A binding site made of helices poses a problem of mixed chemistry. On the NIPSNAP family protein from Aeromonas considered here, hydrophobic side chains lie among amides and charges of both signs, and a binder must cover the former without burying the latter unpartnered. The binder is a nanobody (VHH), numbered sequentially along its chain. All structures and binding effects described here are inferred by computation, and none has been observed.

The target sequence is: MKTVEFLQYTLRSGTGNRFYQIMLNISVPLHQAAGIDVVTHGPSDHDPDSYLLVRAFESPELRERSLHAFYQSDAWRKGPREEIINSIEVNVMSVLSMDPAAIDALRHTLYCCEGEAARGGTISSVK

The starting nanobody is: QVQLQESGGGLVQPGGSLRLSCAASGSISSIKYVGWYRQPPGKQREWVATIVSSGYKIYADSVKGRFAISRDNAKNTVYLQMNDLKPEDTAVYYCNALDSDGDSWGQGTQVTVSS

Modelled complex:
């Protein structure tokens, strides 16, 4: 069982597309460099200003320690922090225990790849 | 929307150096995030380095101490100096600019590090 955090953001009207690009190109890579497992992320199909972020940790204690270290890092604070925070109007958080197999299924089923064509195996076709 | 063109890739032996250039069609001084990404053969594209409009530079752990990103606003060009190259650095390298109107990607430049 791992600790899984679901973050549902309501973003300022009209900021969702840019928020997604910052997440894809800057924030998620920074999470990965810090050893934080970003299971999936992206805008809701119904509203580009509604955004899901799912992160996994080995335990509740490691979640707290890992996020504290990440959010205090110079890479976060001098990088995307200000723009990310200024876009988020509402943050609703749920923290669950999940089986690793359920987590893996979630990463394989979620839309992350159309904007992620810039991250995935289809590189030169990005506009 | 800015257009980007990478250059400077090539074949190099392990331990060697290359400098990649990313020429922009317009001003880059106000673009918040400009960076380098790479796609190794058969793998997903991965982030390498970013320079923020403030001048702050951020690197992936795998390249820290070996690669250096820099920017010349007068030439509208971003550079990636790559030193102590390893076979695992073999990839197509892409420049990205995340502007207020969206992101822009170059066509990519091949870097091959082979013994």
């Amino acid at each position: 069982m791992k600790t899984v955090e679901f973050l549902q953001y309501t973003l300022r009207s009209g900021t969702g597309n840019r928020f997604y690009q910052i997440m894809l190109n800057i924030s998620v890579p920074l999470h990965q460099a810090a050893g934080i497992d970003v299971v999936t992320h992206g805008p809701s199909d119904h509203d580009p200003d509604s955004y899901l972020l799912v992160r996994a940790f080995e335990s509740p204690e490691l979640r707290e320690r890992s996020l504290h270290a990440f959010y205090q890092s110079d890479a976060w604070r001098k990088g995307p922090r200000e723009e990310i925070i200024n876009s988020i109007e509402v943050n609703v958080m749920s923290v669950l225990s999940m089986d690793p197999a359920a987590i893996d299924a979630l990463r394989h089923t979620l839309y992350c790849c159309e904007g992620e064509a810039a991250r995935g195996g289809t590189i030169s076709s990005v506009k | 929307q800015v257009q980007l063109q990478e250059s400077g890739g090539g074949l190099v032996q392990p331990g060697g150096s290359l400098r990649l250039s990313c020429a922009a069609s317009g001003s880059i001084s106000s673009i918040k995030y400009v960076g380098w990404y790479r796609q190794p053969p058969g793998k997903q594209r991965e982030w390498v380095a970013t320079i923020v409009s403030s001048g702050y530079k951020i690197y992936a752990d795998s390249v820290k101490g070996r690669f250096a990103i820099s920017r010349d606003n007068a030439k509208n060009t971003v550079y990636l100096q790559m030193n102590d190259l390893k076979p695992e650095d073999t990839a197509v390298y892409y420049c990205n600019a995340l502007d207020s109107d969206g992101d822009s990607w170059g066509q990519g430049t091949q870097v091959t590090v082979s013994s």

At the outset, Tyr33 in the nanobody's CDR1 lies against target Ile22, Ile26 and Pro80 and hydrogen-bonds to Glu83. From the framework, Tyr37 rests on target Asn25 and hydrogen-bonds to its backbone, while Trp47 covers target Pro29 and Leu30. CDR2 reaches the stretch around target Ala75, and CDR3 the helix bearing Arg18. Each variant makes swaps in the baseline, the best design so far, and is compared with it.

The first variant changes three CDR3 residues: leucine 98 to glutamine, glycine 102 to histidine and aspartate 103 to glycine. Leu98 lies against target Gln21 and Ile22, Gly102 has no lasting contact, and Asp103 only grazes Gln21 and Asn25. Under these swaps, interaction with the target is predicted to be favoured, and the variant becomes the baseline. Gln98 keeps target Ile22 and forms a backbone hydrogen bond to Arg18, His102 reaches Asn17, and Gly103 makes no stable contact. The loop may fit the helix better, but no single swap can be credited.

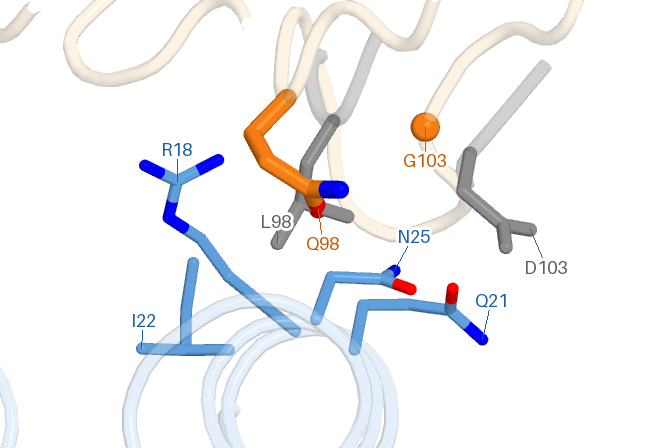
Leucine 98 to glutamine and aspartate 103 to glycine, with old side chains in gray, new ones in orange and target Arg18, Gln21, Ile22 and Asn25 in blue. In every panel, a dashed line is a polar contact in that particular model; some don't hold up in repeat predictions, and the text doesn't count them.

The next swap, serine 100 to aspartate, concerns a CDR3 residue whose backbone hydrogen-bonds to target Arg18. In this variant the modelled interaction is strengthened, and Asp100 is carried forward. The same backbone bond remains, so the contacts do not explain the gain. A carboxylate near the positive arginine may add electrostatic attraction.

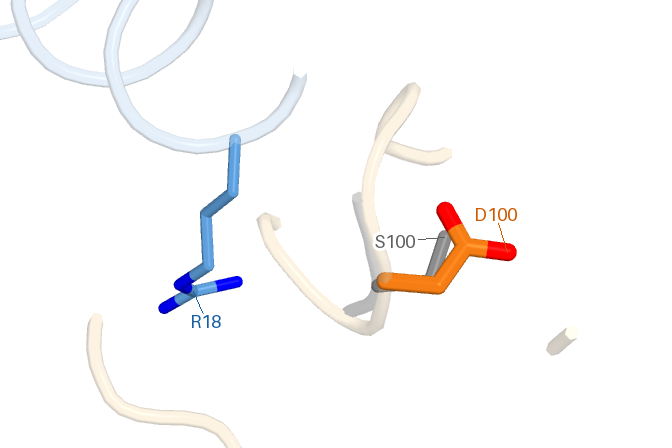
Serine 100 to aspartate, beside target Arg18.

In CDR2, tyrosine 56 to tryptophan enlarges a ring that rests on target Asp74, Ala75 and Lys78. This variant is predicted to bind far less strongly and is set aside. Trp56 touches the same residues, but the nanobody's Trp47 loses target Leu30. The larger ring perhaps alters how the nanobody sits, at the expense of hydrophobic contact elsewhere.

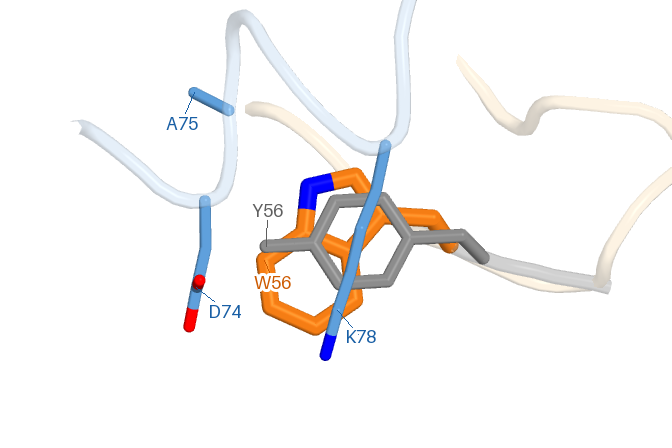
Tyrosine 56 to tryptophan, with target Asp74, Ala75 and Lys78.

Tyrosine 56 to valine is then combined with glutamine 98 to aspartate and aspartate 101 to histidine. Besides Tyr56 and its patch, this involves Gln98, which meets target Arg18 and Ile22, and CDR3's Asp101, which lies against target Asn17. Computed binding is far weaker than that of the baseline. No reliable bound arrangement emerges. Losing the ring, placing a charge beside target Ile22 and removing one near Arg18 could each contribute.

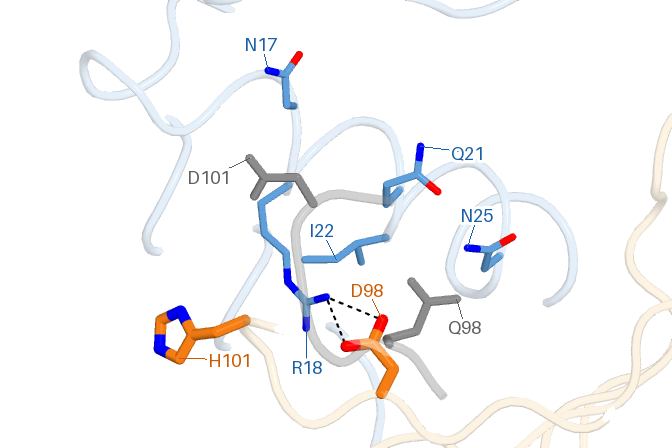
Glutamine 98 to aspartate and aspartate 101 to histidine, with target Asn17, Arg18, Gln21, Ile22 and Asn25.

Another variant joins tyrosine 56 to threonine, isoleucine 58 to glutamate and aspartate 101 to serine. Ile58, in CDR2, touches target Leu30 and Ala75, while Tyr56 and Asp101 hold the contacts just described. Owing to these swaps, the complex is expected to weaken greatly. Its geometry is too uncertain to yield contacts. Threonine covers less surface than tyrosine, and glutamate brings charge to a nonpolar patch, though their effects cannot be separated.

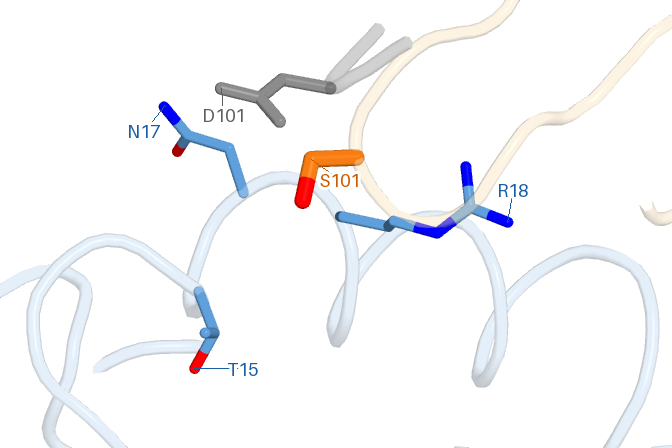
Aspartate 101 to serine near target Thr15, Asn17 and Arg18, with the variant laid onto the baseline's pose.

Tyrosine 33 to leucine comes with valine 52 to alanine and aspartate 99 to glutamine. Tyr33 spans target Ile22, Ile26, Pro80 and Glu83, whereas Val52 in CDR2 only brushes Lys78 and Gly79, and Asp99 in CDR3 brushes Arg18. Under this combination, interaction is predicted to be strongly disfavoured. The nanobody finds no convincing placement. Leucine cannot supply the hydrogen bond to target Glu83, but the accompanying swaps may matter as much.

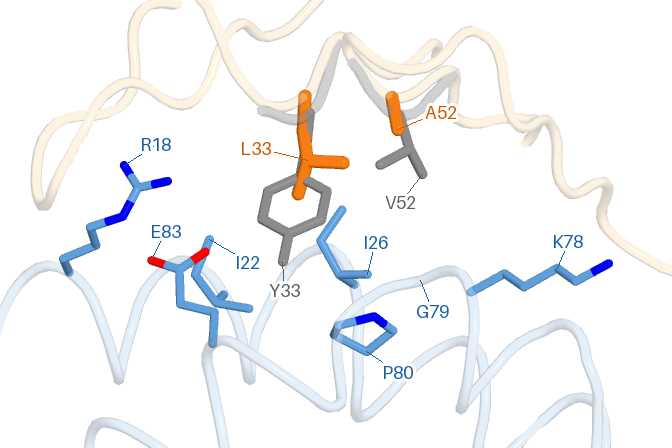
Tyrosine 33 to leucine and valine 52 to alanine, laid onto the baseline's pose, with target Arg18, Ile22, Ile26, Lys78, Gly79, Pro80 and Glu83.

Tyrosine 33 to histidine puts a different ring at the same site, alongside aspartate 100 to serine and aspartate 101 to leucine, whose original residues meet target Arg18 and Asn17 respectively. In this variant the modelled interaction is greatly weakened, and no dependable complex is obtained. Histidine is shorter and more polar than tyrosine, and CDR3 also loses two negative charges near target Arg18. Either change could be responsible.

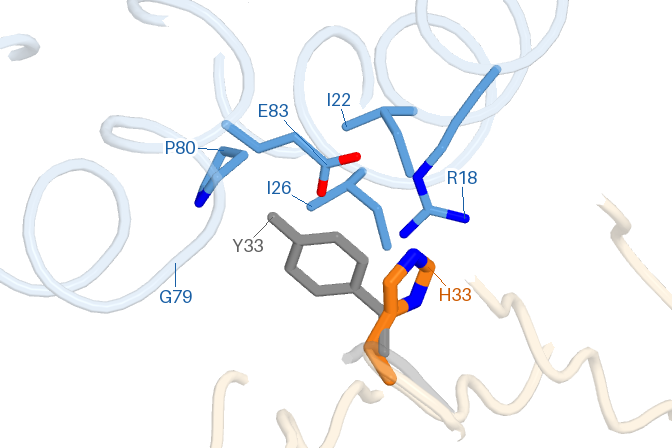
Tyrosine 33 to histidine, laid onto the baseline's pose, with target Arg18, Ile22, Ile26, Gly79, Pro80 and Glu83.

Valine 52 to glycine, made alone, removes a side chain that only skims target Lys78 and Gly79. The variant is predicted to bind far less strongly, and its position on the target is unresolved. Such light contacts do not account for so large a loss. The branched valine may help shape CDR2, which glycine would leave more flexible.

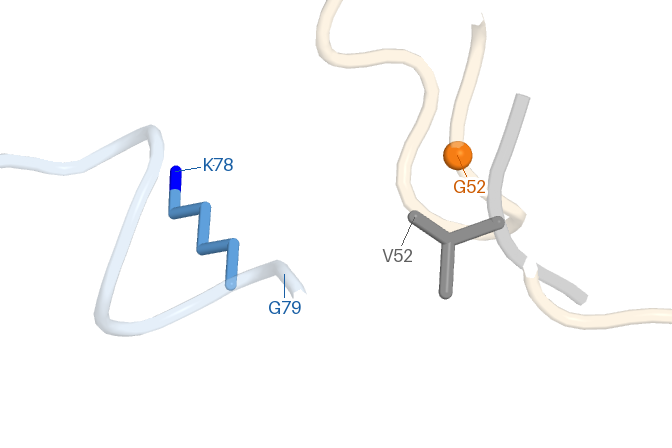
Valine 52 to glycine, beside target Lys78 and Gly79.

Also in CDR2, threonine 50 to tryptophan replaces a small residue in marginal contact with target Ile26. Here the computed binding is much weaker than the baseline's. Trp50 does reach target Ile26, Leu30 and Gly79, but the nanobody shifts. Its Tyr33 gives up the hydrogen bond to target Glu83, instead touching Gly79 and bonding to its backbone. The indole seems too large for the space, so its added contacts come at the cost of the original fit.

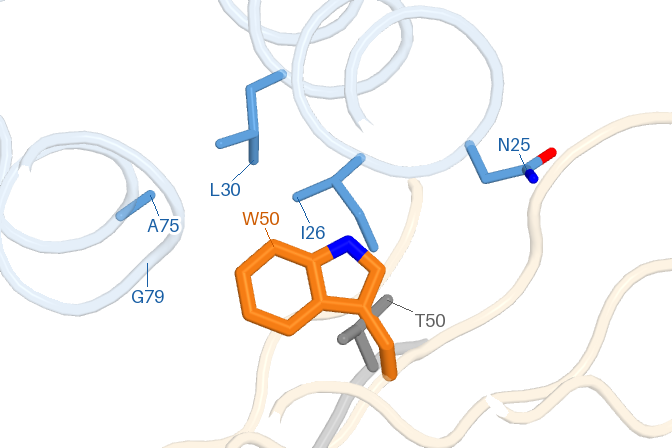
Threonine 50 to tryptophan, among target Asn25, Ile26, Leu30, Ala75 and Gly79.

Aspartate 101 to asparagine neutralises the residue lying against target Asn17 while roughly preserving its shape. Owing to this swap, the complex is predicted to weaken. Asn101 makes only glancing contact with target Asn17, Arg18 and Gln21. Since size hardly changes, the negative charge near the arginine is probably what counts.

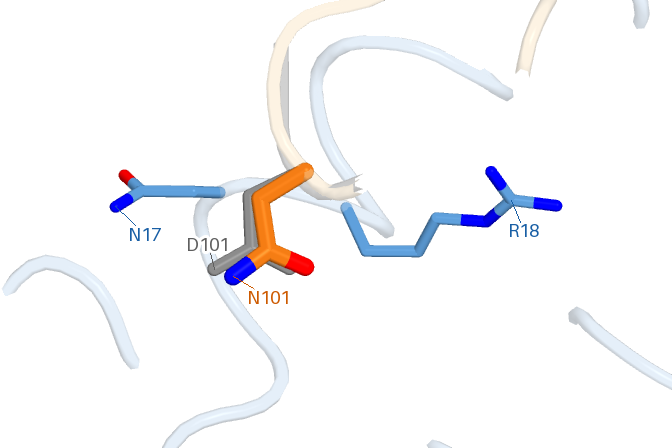
Aspartate 101 to asparagine, with target Asn17 and Arg18.

Isoleucine 58 to leucine moves the branch point of the side chain touching target Leu30 and Ala75. Under this swap, the modelled interaction is essentially unaffected, and the baseline keeps Ile58. Leucine meets the same residues, suggesting that this patch accepts either aliphatic shape.

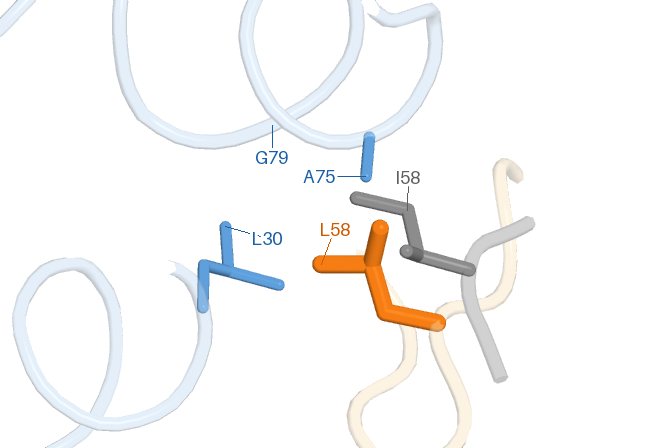
Isoleucine 58 to leucine, with target Leu30, Ala75 and Gly79.

Aspartate 101 to serine, earlier one of three swaps, is now made alone at the contact with target Asn17. In this variant the predicted interaction is weakened. Ser101 touches target Arg18 instead of Asn17. As with asparagine, a neutral polar group appears unable to stand in for the carboxylate. The loss is smaller than in the triple variant, which implicates that variant's CDR2 swaps as well.

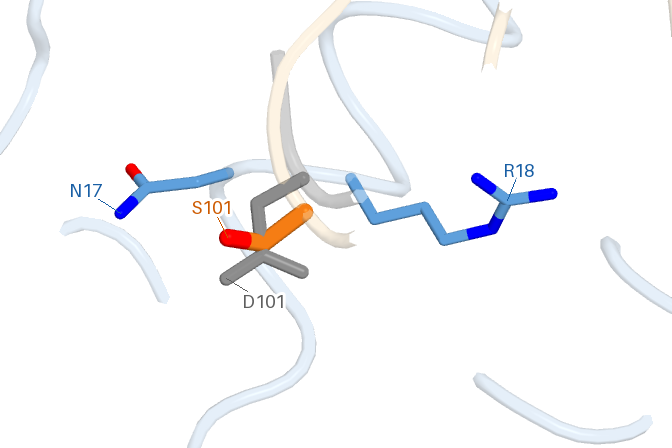
Aspartate 101 to serine, with target Asn17 and Arg18.

Glutamine 98 to isoleucine replaces the residue that rests on target Ile22 and hydrogen-bonds through its backbone to Arg18. The variant is predicted to bind more strongly and becomes the baseline. Ile98 lacks that bond but lies against target Gln21 and Ile22. Elsewhere in CDR3, Asp101 gains contact with target Arg18, and the Gly103 backbone hydrogen-bonds to Gln21. A branched hydrophobic side chain plausibly suits Ile22 and settles the loop along the helix. The starting leucine had the same partners, but the two are never compared in isolation.

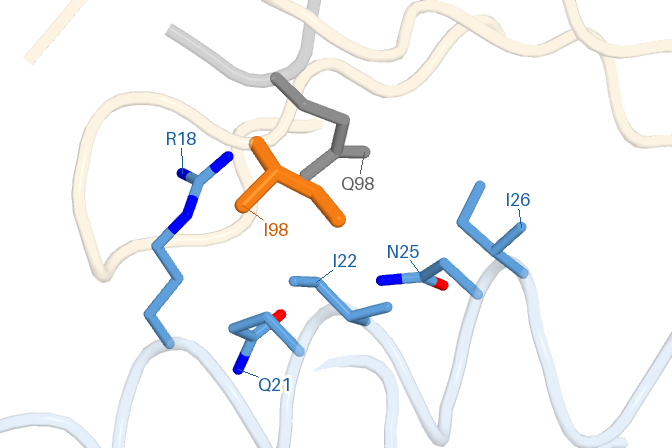
Glutamine 98 to isoleucine, with target Arg18, Gln21, Ile22, Asn25 and Ile26.

Glycine 103 to asparagine adds a side chain where the backbone now bonds to target Gln21. Its computed binding is weaker than that of the baseline. Asn103 touches target Gln21 and hydrogen-bonds to both it and Asn25, so the contacts alone would suggest a gain. Glycine may allow a backbone conformation or a close approach that is worth more than these bonds.

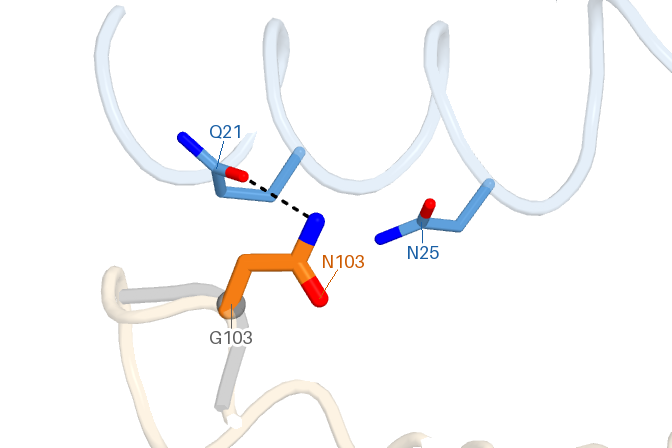
Glycine 103 to asparagine, with target Gln21 and Asn25.

Glycine 103 to aspartate restores the starting residue at this same contact with target Gln21. Owing to the swap, the complex is expected to weaken. Asp103 rests against target Gln21 and hydrogen-bonds to Asn25, but the backbone bond is gone. With both amide and acid disfavoured, the cost probably comes from accommodating a side chain, more than from charge.

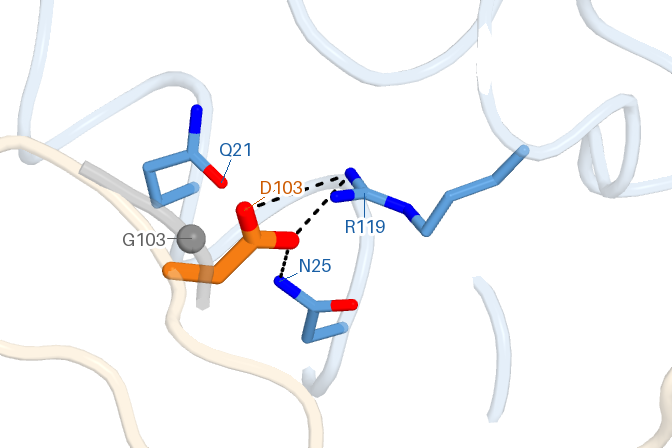
Glycine 103 to aspartate, with target Gln21, Asn25 and Arg119.

Lysine 32 to aspartate, tyrosine 33 to tryptophan and tyrosine 56 to alanine are made together. In the baseline, Lys32 of CDR1 forms a salt bridge with target Glu83, Tyr33 bonds to that glutamate while covering Ile22, Ile26 and Pro80, and Tyr56 lies on Asp74 and Lys78. Under these swaps, interaction is predicted to be heavily disfavoured. The nanobody moves: Asp32 pairs with target Arg18, Trp33 touches Ile22, Ile26 and Gly79, and Ala56 holds no lasting contact. The new salt bridge apparently cannot offset the combined losses at target Glu83 and around Lys78.

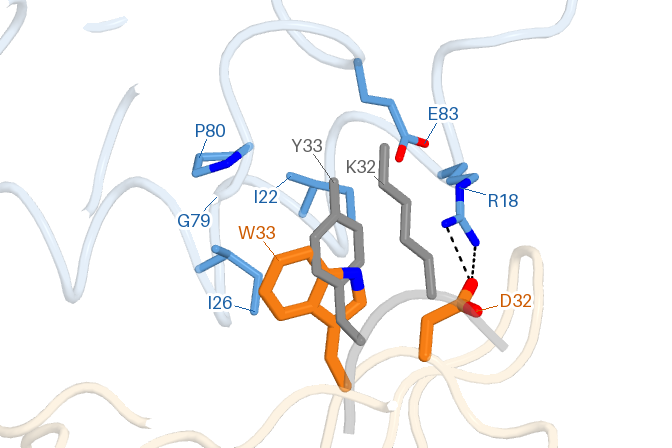
Tyrosine 33 to tryptophan and lysine 32 to aspartate, with target Arg18, Ile22, Ile26, Gly79, Pro80 and Glu83.

Tyrosine 33 to leucine returns, with asparagine 96 to arginine and glycine 103 to alanine. Tyr33 holds its usual partners, Asn96 in CDR3 grazes target Asn25, and Gly103 bonds to Gln21. In this variant the modelled interaction is severely weakened, leaving no trustworthy geometry. Loss of the phenol, crowding by arginine and a methyl group at position 103 are all possible causes.

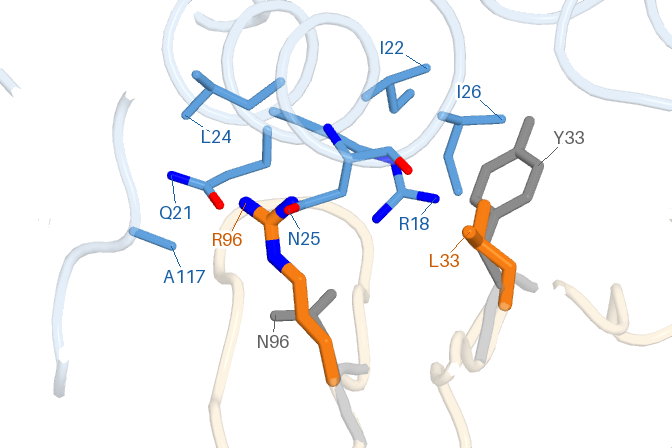
Tyrosine 33 to leucine and asparagine 96 to arginine, laid onto the baseline's pose, with target residues including Ile22, Asn25 and Ile26.

The best design overall is therefore the glutamine 98 to isoleucine variant. It differs from the start only in CDR3, at Ile98, Asp100, His102 and Gly103, and is predicted to bind far better, with a confidently modelled interface.

Its sequence is: QVQLQESGGGLVQPGGSLRLSCAASGSISSIKYVGWYRQPPGKQREWVATIVSSGYKIYADSVKGRFAISRDNAKNTVYLQMNDLKPEDTAVYYCNAIDDDHGSWGQGTQVTVSS

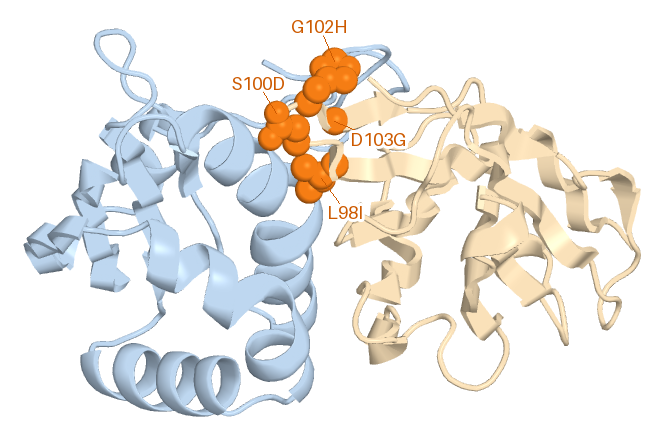
The final complex, with the target in pale blue, the nanobody in pale orange and side chains that differ from the start as orange spheres.

For this target, the predictions favour a binder that covers the hydrophobic helix surface and complements the charges around it. Tyr33 serves both purposes, lying over target Ile22, Ile26 and Pro80 and joining Lys32 at target Glu83, although it is only ever replaced alongside other swaps. Framework Tyr37 and Trp47, never varied, cover target Asn25, Pro29 and Leu30. In CDR2, the preference is for tyrosine at 56 against target Asp74 and Lys78, isoleucine or leucine at 58 by Ala75, and valine retained at 52. In CDR3, it is for isoleucine at 98 against target Gln21 and Ile22, aspartates at 100 and 101 near Arg18, and glycine at 103, whose backbone bonds to Gln21. His102 is retained, but has no demonstrated role of its own.

The predictions argue against tryptophan at 50 or 56, glycine at 52, neutral replacements at 101, and asparagine or aspartate at 103. Every variant that loses Tyr33 or Tyr56 also fares far worse in the models, and added contacts bring no predicted benefit where they displace the nanobody or replace the glycine in CDR3.